# Reading a Nanobody Interface on a MoaD/ThiS Family Protein

Target, a MoaD/ThiS family protein from Thorarchaeota archaeon: MRVQVKLYATLREYAAPDNEIGASFEVQLIGNALEDLFKQLGFGMERAKIVMINGGSVVDLSTQLNEDDLVLIFPPVGGGVV

Starting nanobody, numbered like the target, sequentially from its first residue: EVKLVESGGGLVQPGGSLRLSCAASGSISSFVAVGWYRQTPGKQRDLVADILPYDNLVYGDSVKGRFTISRDNTKNTVYLQMNSLKPEDTAVYYCYGHKVYGPAYWGQGTQVTVSS

In silico complex, binder last:
Amino acid sequence: MRVQVKLYATLREYAAPDNEIGASFEVQLIGNALEDLFKQLGFGMERAKIVMINGGSVVDLSTQLNEDDLVLIFPPVGGGVV
Amino acid sequence: EVKLVESGGGLVQPGGSLRLSCAASGSISSFVAVGWYRQTPGKQRDLVADILPYDNLVYGDSVKGRFTISRDNTKNTVYLQMNSLKPEDTAVYYCYGHKVYGPAYWGQGTQVTVSS
Repeated sequence: MRVQVKLYATLREYAAPDNEIGASFEVQLIGNALEDLFKQLGFGMERAKIVMINGGSVVDLSTQLNEDDLVLIFPPVGGGVV
Repeated sequence: EVKLVESGGGLVQPGGSLRLSCAASGSISSFVAVGWYRQTPGKQRDLVADILPYDNLVYGDSVKGRFTISRDNTKNTVYLQMNSLKPEDTAVYYCYGHKVYGPAYWGQGTQVTVSS
């Protein structure tokens, strides 16, 4: 399935190579869970403090994704000691 | 439509301090991220500081302990206090913000030059 992802702050190193700051990029997701997205992006769940799907905050990494969902991922406070 | 305007840049000696301001034409409380990036000629824009949801603050590694980001929602203004400035902090500093949907909003940039 296809989802749209925005990565913030220090997580932008995992974005598509030419992704502009503040722009979404497309991920062709294998699987259907938020956890599967993290695996495919190449960083662990400890690097993501806050996740929003279509403007709604999410607390459960087993959350199911749908085609064309917009997923915002924010890193831990203070540059990553978590 | 929100417009961002930076001010407070200039020439400063090494070890000096500057405070940048970013005035928004609308409410900054609607942004999921507001902050500062900087750019030197021939390089990409680098993260300086970011205010993320629930007032979570993130800094670039090279500025931790020297720079402090803050905001005043009643004035729709974002601040960057820059202390212990070094020549390598010389750059154009851009205020930015973005909402869940749509593109980022960028200011015009303000030049900071750290030189004796």

The structures and the binding outcomes described here are all computed; no laboratory measurement of affinity supports them.

## 1. P53I/N56W

The first candidate carried two mutations in CDR2 of the binder. Pro53 packed against Ile50, Met52 and Phe74 of the target, a greasy patch, while Asn56 rested on the target's Val77. P53I exchanged the proline for a branched aliphatic residue, and N56W put a large aromatic ring in place of a small polar side chain.

With P53I/N56W, the hold of the binder on the target was predicted to loosen, and the starting nanobody remained the working design. Neither new side chain could be placed reliably, so the contacts do not explain the result. Nor can the loss be assigned to one mutation, since the two were made together.

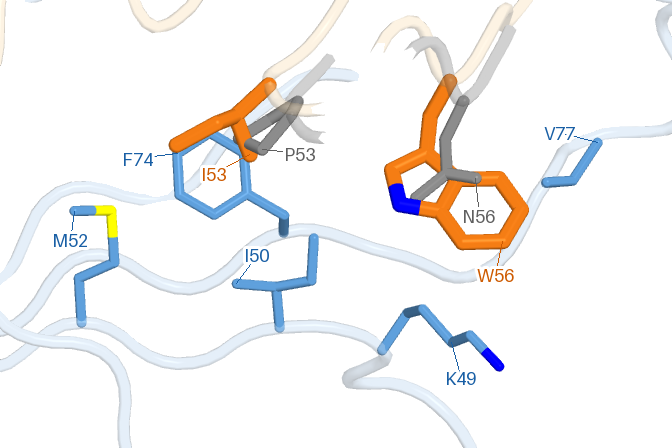
Close-up of P53I and N56W, with the old side chains in gray, the new ones in orange and target residues including Ile50, Met52, Phe74 and Val77 in blue. Here and below, any dashes link polar atoms that lie close in one sampled model; the description keeps to bonds found in a majority of the models.

## 2. L52I/H98D

The next candidate paired a CDR2 mutation with one in CDR3. Leu52 of the binder packed against the target's Phe74 and Pro75. His98 hydrogen-bonded to Tyr8 of the target and also lay against Tyr8 and Gly22.

If tested, L52I/H98D should come out ahead of the starting nanobody, according to the prediction, and it became the working design. Ile52 kept Phe74 but lost Pro75. Asp98 kept its hydrogen bond to Tyr8, gave up Gly22 and formed a salt bridge with the target's Lys6. The backbone of the binder's Lys99 also gained a hydrogen bond to Lys6, while Pro53 lost Met52 and Val100 lost Leu72. A negative charge facing a lysine is a plausible source of the gain, though L52I came with it and may have contributed.

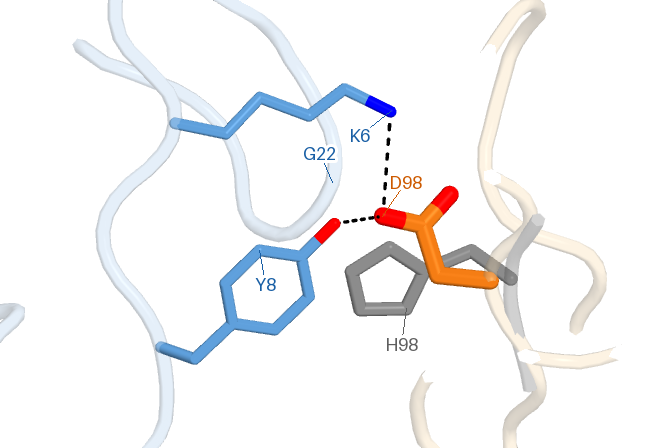
Close-up of H98D beside Lys6, Tyr8 and Gly22 of the target.

## 3. K99R

This candidate changed a single CDR3 residue, next to Asp98. Lys99 of the binder met the target through its backbone, which hydrogen-bonded to Lys6.

When K99R was introduced into the working design, predicted binding was left essentially unchanged, and Lys99 was retained. Arg99 made the same backbone hydrogen bond to Lys6. This probably explains the tie: both side chains are long and positively charged, and neither supplies the contact.

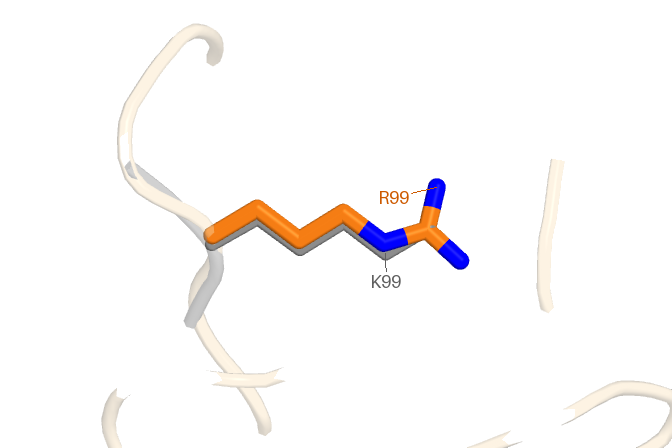
Close-up of K99R, where no target residue lies close enough to be drawn.

## 4. L57M

Here the mutation fell at the far end of CDR2. Leu57 of the binder had only a marginal contact with the target's Val77.

If L57M were made, binding to the target would likely be comparable, so the working design stayed as it was. Met57 touched Val77 and Gly78, both lightly. One flexible hydrophobic side chain had replaced another where little contact was at stake, which fits the small effect.

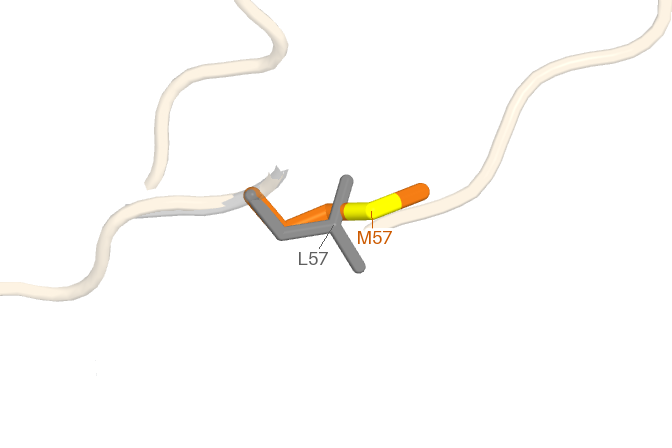
Close-up of L57M, where no target residue lies close enough to be drawn.

## 5. D98N

Position 98 in CDR3 was changed again, this time alone. Asp98 held the salt bridge to Lys6 of the target, along with a hydrogen bond to Tyr8 and packing against the same tyrosine.

The D98N variant was thought to leave this binder better able to bind the target, and this prediction made it the working design. Asn98 exchanged the salt bridge for a hydrogen bond to Lys6 and kept the one to Tyr8. It also lay against Gly22 and hydrogen-bonded to that residue's backbone. Val32 of the binder lost its contact with Tyr8. The likely reason for the gain is that a neutral amide of the same size can satisfy several polar partners at once, which here seems worth more than the charge.

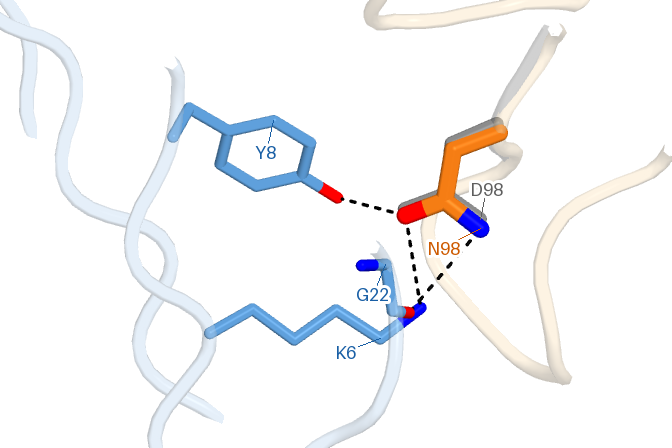
Close-up of D98N beside Lys6, Tyr8 and Gly22 of the target.

## 6. A33Q/L57Y

This candidate joined a CDR1 mutation to one in CDR2. Ala33 of the binder sat against the target's Tyr8, and Leu57 only grazed Val77 and Gly78.

With A33Q/L57Y, the hold of the binder on the target was predicted to loosen, and neither mutation was kept. Gln33 still lay against Tyr8, and Tyr57 still made only slight contact with Val77 and Gly78. The binder's Tyr96 even gained packing on Ile21 and a hydrogen bond to the backbone of Gly22. The listed contacts therefore do not account for the loss, and the pair leaves its source open.

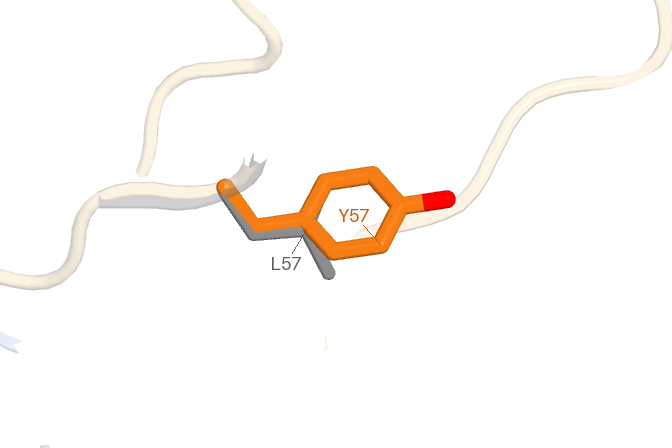
Close-up of L57Y, where no target residue lies close enough to be drawn.

## 7. D50L/N56S

Two CDR2 residues changed together. Asp50 of the binder came only marginally near the target's Ala9, while Asn56 rested on Val77.

If tested, D50L/N56S should come out level with the working design, by prediction, and it was not carried forward. Leu50 now packed against Ala9, Ser56 kept Val77, and the binder's Tyr96 picked up Ile21 and Gly22. These extra contacts brought no predicted advantage. Any separate effects of the two mutations could have cancelled, which this candidate cannot show.

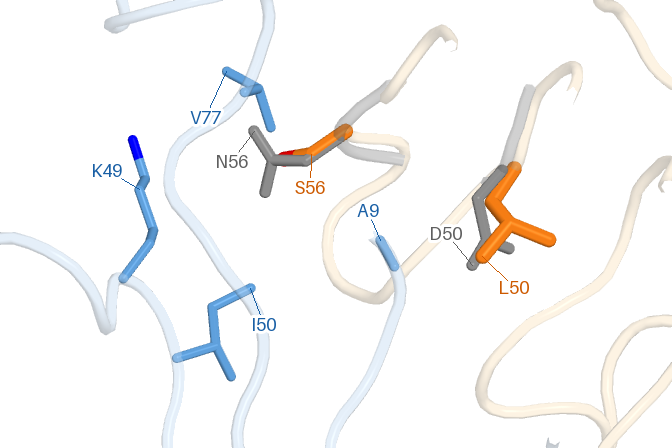
Close-up of D50L and N56S near Ala9, Ile50 and Val77 of the target.

## 8. P53H/N98Q

This candidate altered CDR2 and CDR3 at once. Pro53 of the binder packed against Ile50 and Phe74 of the target. Asn98 hydrogen-bonded to Lys6, Tyr8 and the backbone of Gly22.

When P53H/N98Q was introduced into the working design, predicted binding was severely weakened, and both original residues stayed. His53 gained Met52 and a hydrogen bond to Ser57, but the neighboring Tyr54 lost its own contacts with Ile50 and Ser57. Gln98 kept Tyr8 and Gly22 but not Lys6, and the backbone bond from Lys99 to Lys6 disappeared as well. Glutamine has the same amide as asparagine on a longer side chain, so the extra length may have disturbed the fit around Lys6. P53H could also have contributed.

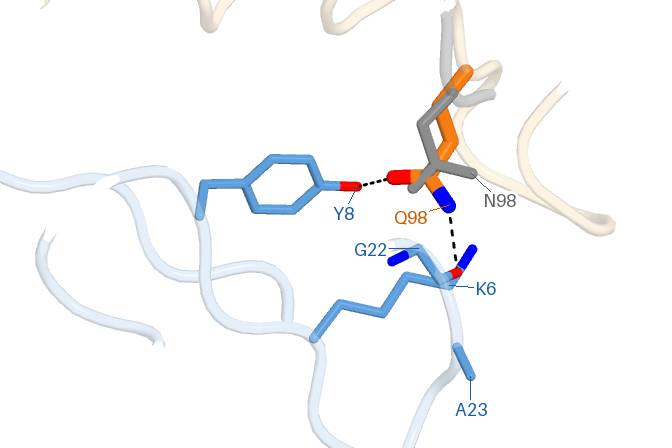
Close-up of N98Q beside Lys6, Tyr8, Gly22 and Ala23 of the target.

## 9. P53Y/Y101E

Position 53 was changed again, now with a second CDR3 residue. Pro53 still packed against Ile50 and Phe74, and the binder's Tyr101 lay against Leu70 of the target.

If P53Y/Y101E were made, binding to the target would likely be poorer, and the working design was kept. Tyr53 reached Ile50, Met52 and Phe74 and hydrogen-bonded to Ser57, while Tyr54 again lost Ile50 and Ser57. Glu101 was left with only faint contact with Lys6 and Leu70. A charged side chain is a poor partner for a leucine, which may explain part of the loss, but the share due to P53Y is unknown.

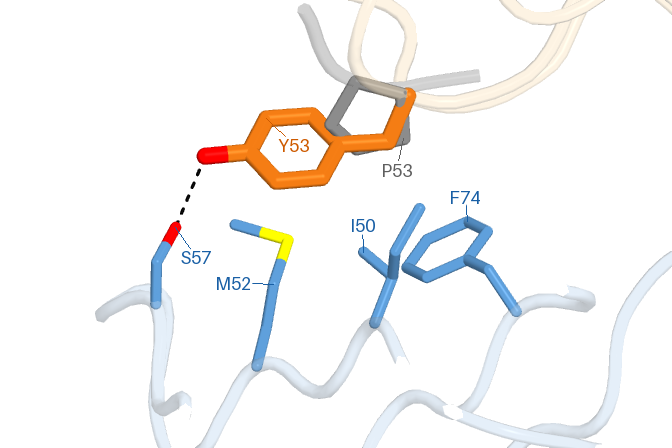
Close-up of P53Y near Ile50, Met52, Ser57 and Phe74 of the target.

## 10. Y96W

This candidate exchanged one aromatic residue for a larger one at the start of CDR3. Tyr96 of the binder had no steady contact with the target.

The Y96W variant was thought to leave this binder just as able to bind the target, a predicted tie, and Tyr96 was retained. Trp96 did pack against Tyr8 and Ile21, as might be expected of a broad, hydrophobic ring. On its own, however, that added contact did not raise the prediction.

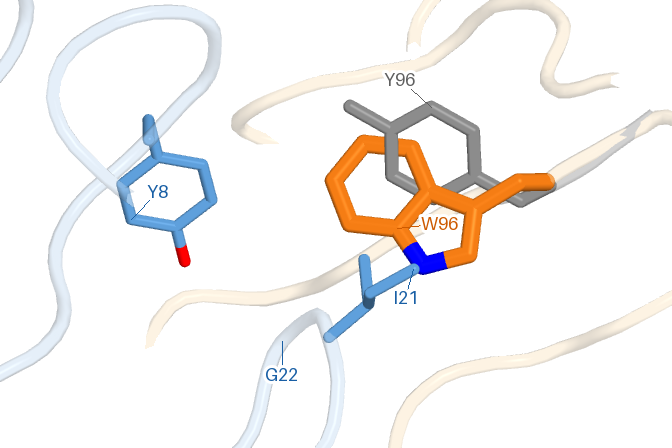
Close-up of Y96W beside Tyr8, Ile21 and Gly22 of the target.

## 11. Y96W/K99R

Two CDR3 mutations were combined here. Tyr96 had no steady partner on the target, and Lys99 contributed its backbone hydrogen bond to Lys6.

With Y96W/K99R, the hold of the binder on the target was predicted to tighten, and the pair was carried into the working design. Trp96 packed against Tyr8, Ile21 and Gly22, while Arg99 preserved the backbone bond to Lys6. Elsewhere in the binder, Val32 regained Tyr8 and Val100 regained Leu72. Y96W alone had been level in this same background, and K99R alone had been level in an earlier one. The gain is therefore best credited to the combination, and the contacts do not show why the two should work better together.

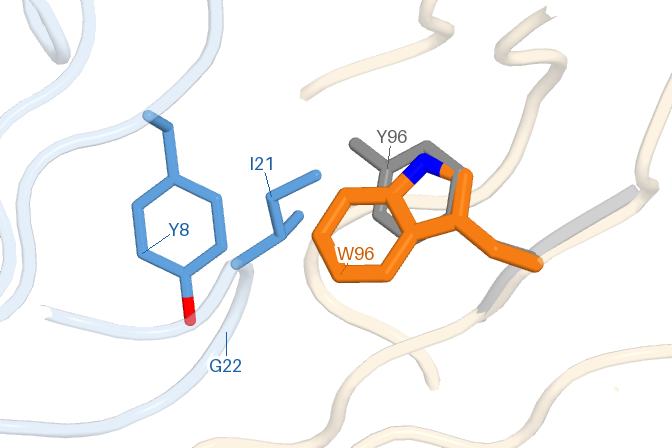
Close-up of Y96W, from the candidate that also carried K99R, beside Tyr8, Ile21 and Gly22 of the target.

## 12. L57I/W96T

This candidate touched CDR2 and CDR3. Leu57 of the binder made slight contact with Val77, and Trp96 packed against the target's Tyr8, Ile21 and Gly22.

If tested, L57I/W96T should come out behind the working design, according to the prediction, so both residues were kept. Ile57 touched Val77 and Gly78 only lightly, and Thr96 had no steady partner on the target. Val32 also lost Tyr8 and Met52, and Val58 lost Pro75. Threonine is too small to replace the broad surface of tryptophan, a likely cause, though L57I was not tested separately.

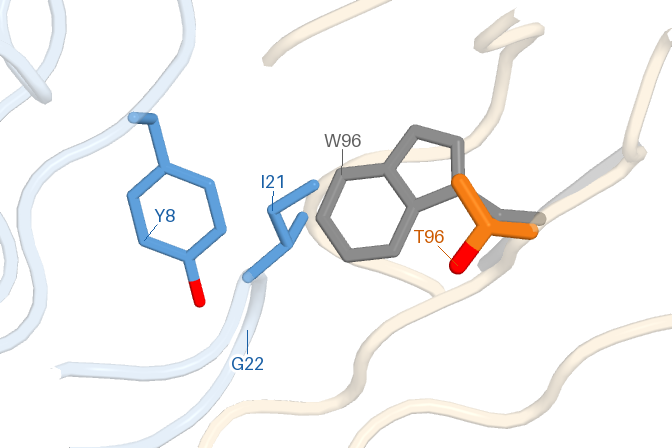
Close-up of W96T beside Tyr8, Ile21 and Gly22 of the target.

## 13. P53F/N98L

Positions 53 and 98 were changed together once more. Pro53 packed against Ile50 and Phe74, and Asn98 held its hydrogen bonds to Lys6, Tyr8 and the backbone of Gly22.

When P53F/N98L was introduced into the working design, predicted binding was greatly weakened, and neither mutation was adopted. No reliable placement was available for either new side chain. Leucine cannot form side-chain hydrogen bonds, so losing those of Asn98 is a reasonable suspect, with P53F as a possible contributor.

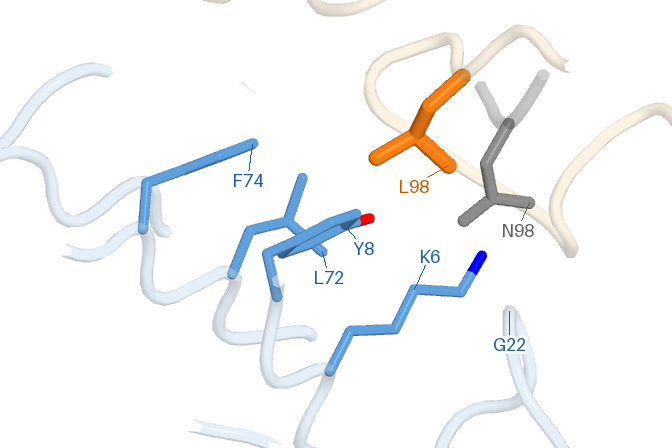
Close-up of N98L near Lys6, Tyr8, Gly22, Leu72 and Phe74 of the target.

## 14. I52L

This candidate returned position 52 in CDR2 to leucine, now within the working design. Ile52 of the binder packed against the target's Phe74.

If I52L were made, binding to the target would likely be comparable, and Ile52 stayed. Leu52 packed against both Phe74 and Pro75, while neighboring Pro53 lost Ile50. The two side chains are similar in size and equally hydrophobic, which fits the tie.

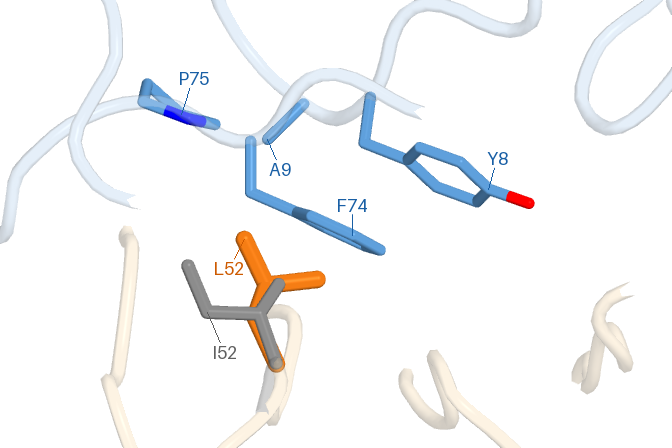
Close-up of I52L near Tyr8, Ala9, Phe74 and Pro75 of the target.

## 15. V34I/V100I

Two valines were each enlarged to isoleucine. Val34, in CDR1, had no steady contact with the target. Val100, in CDR3, packed against Gly55 and Leu72 and hydrogen-bonded to Lys6 through its backbone.

The V34I/V100I variant was thought to leave this binder just as able to bind the target, again a prediction, and the valines were retained. Ile34 remained without a steady partner. Ile100 kept all of Val100's contacts and added Met52. The mutations were conservative, and the extra reach gave no predicted benefit.

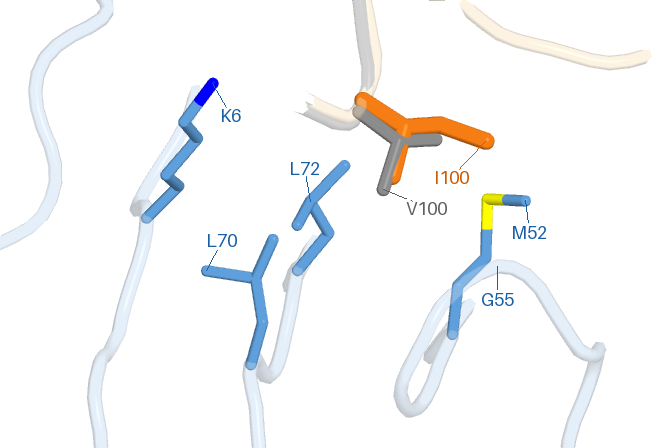
Close-up of V100I near Lys6, Met52, Gly55, Leu70 and Leu72 of the target.

## 16. I52E/N98I

This candidate again paired CDR2 with CDR3. Ile52 packed against the target's Phe74, and Asn98 held the hydrogen bonds to Lys6, Tyr8 and the backbone of Gly22.

With I52E/N98I, the hold of the binder on the target was predicted to loosen drastically, and the working design stood. Neither new side chain could be positioned with confidence. Chemically, both changes look unfavorable: glutamate brings charge to a hydrophobic contact, and isoleucine cannot replace the hydrogen bonds of asparagine. Their individual costs remain unknown.

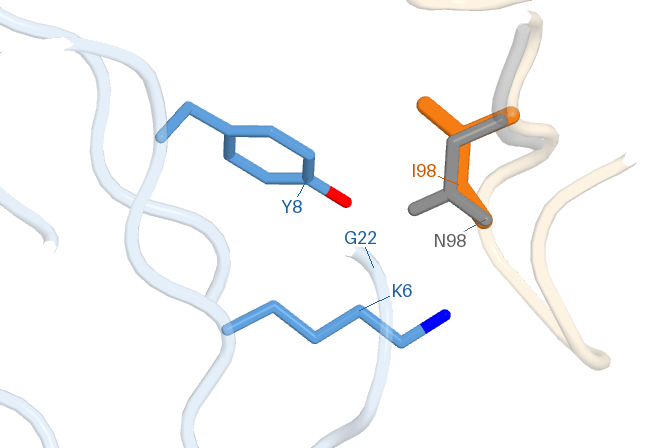
Close-up of N98I beside Lys6, Tyr8 and Gly22 of the target.

## The resulting design

The best design was the one reached with Y96W/K99R. It differs from the starting nanobody by L52I, Y96W, H98N and K99R, and is predicted to bind far better, with moderate confidence in its modelled interface.

Final design: EVKLVESGGGLVQPGGSLRLSCAASGSISSFVAVGWYRQTPGKQRDLVADIIPYDNLVYGDSVKGRFTISRDNTKNTVYLQMNSLKPEDTAVYYCWGNRVYGPAYWGQGTQVTVSS

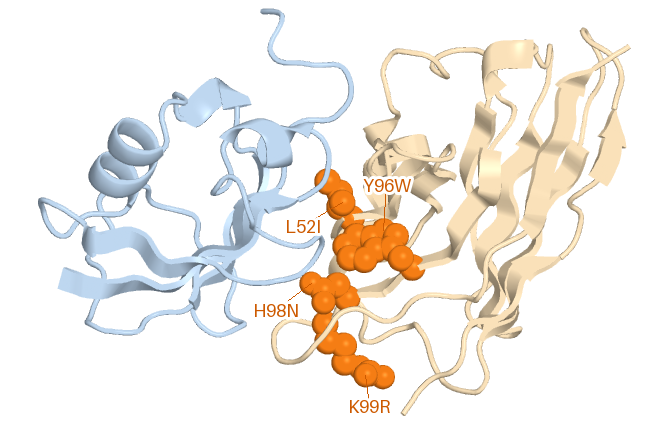
The whole final complex, with the target in pale blue, the binder in pale orange and the side chains that differ from the start as orange spheres.

## What this target wants from a binder

The predictions favor a compact polar residue at binder position 98, facing Lys6, Tyr8 and Gly22 of the target. Asparagine surpassed aspartate in a direct comparison. Glutamine, leucine and isoleucine all appeared in candidates that fell far behind, though always with a second mutation. Hydrogen bonding and modest length both seem to matter.

Position 96, near Tyr8 and Ile21, favors a broad aromatic residue. Tryptophan helped only in company with K99R, and threonine appeared in a weaker pair. At position 99, lysine and arginine both allow the backbone bond to Lys6.

CDR2 meets a hydrophobic surface that includes Ile50 and Phe74. Isoleucine and leucine serve equally well at position 52, whereas glutamate is best avoided. Proline is the safest choice at 53: isoleucine, histidine, tyrosine and phenylalanine all occurred in losing pairs, but none was tested alone. Tyrosine at 101 suits Leu70 better than glutamate appears to, with the same reservation.

Other positions offer less leverage. Leucine and methionine were equivalent at 57, and valine at 100 gained nothing from enlargement to isoleucine alongside V34I. Added contacts alone are a weak guide, since several candidates gained them without any predicted improvement.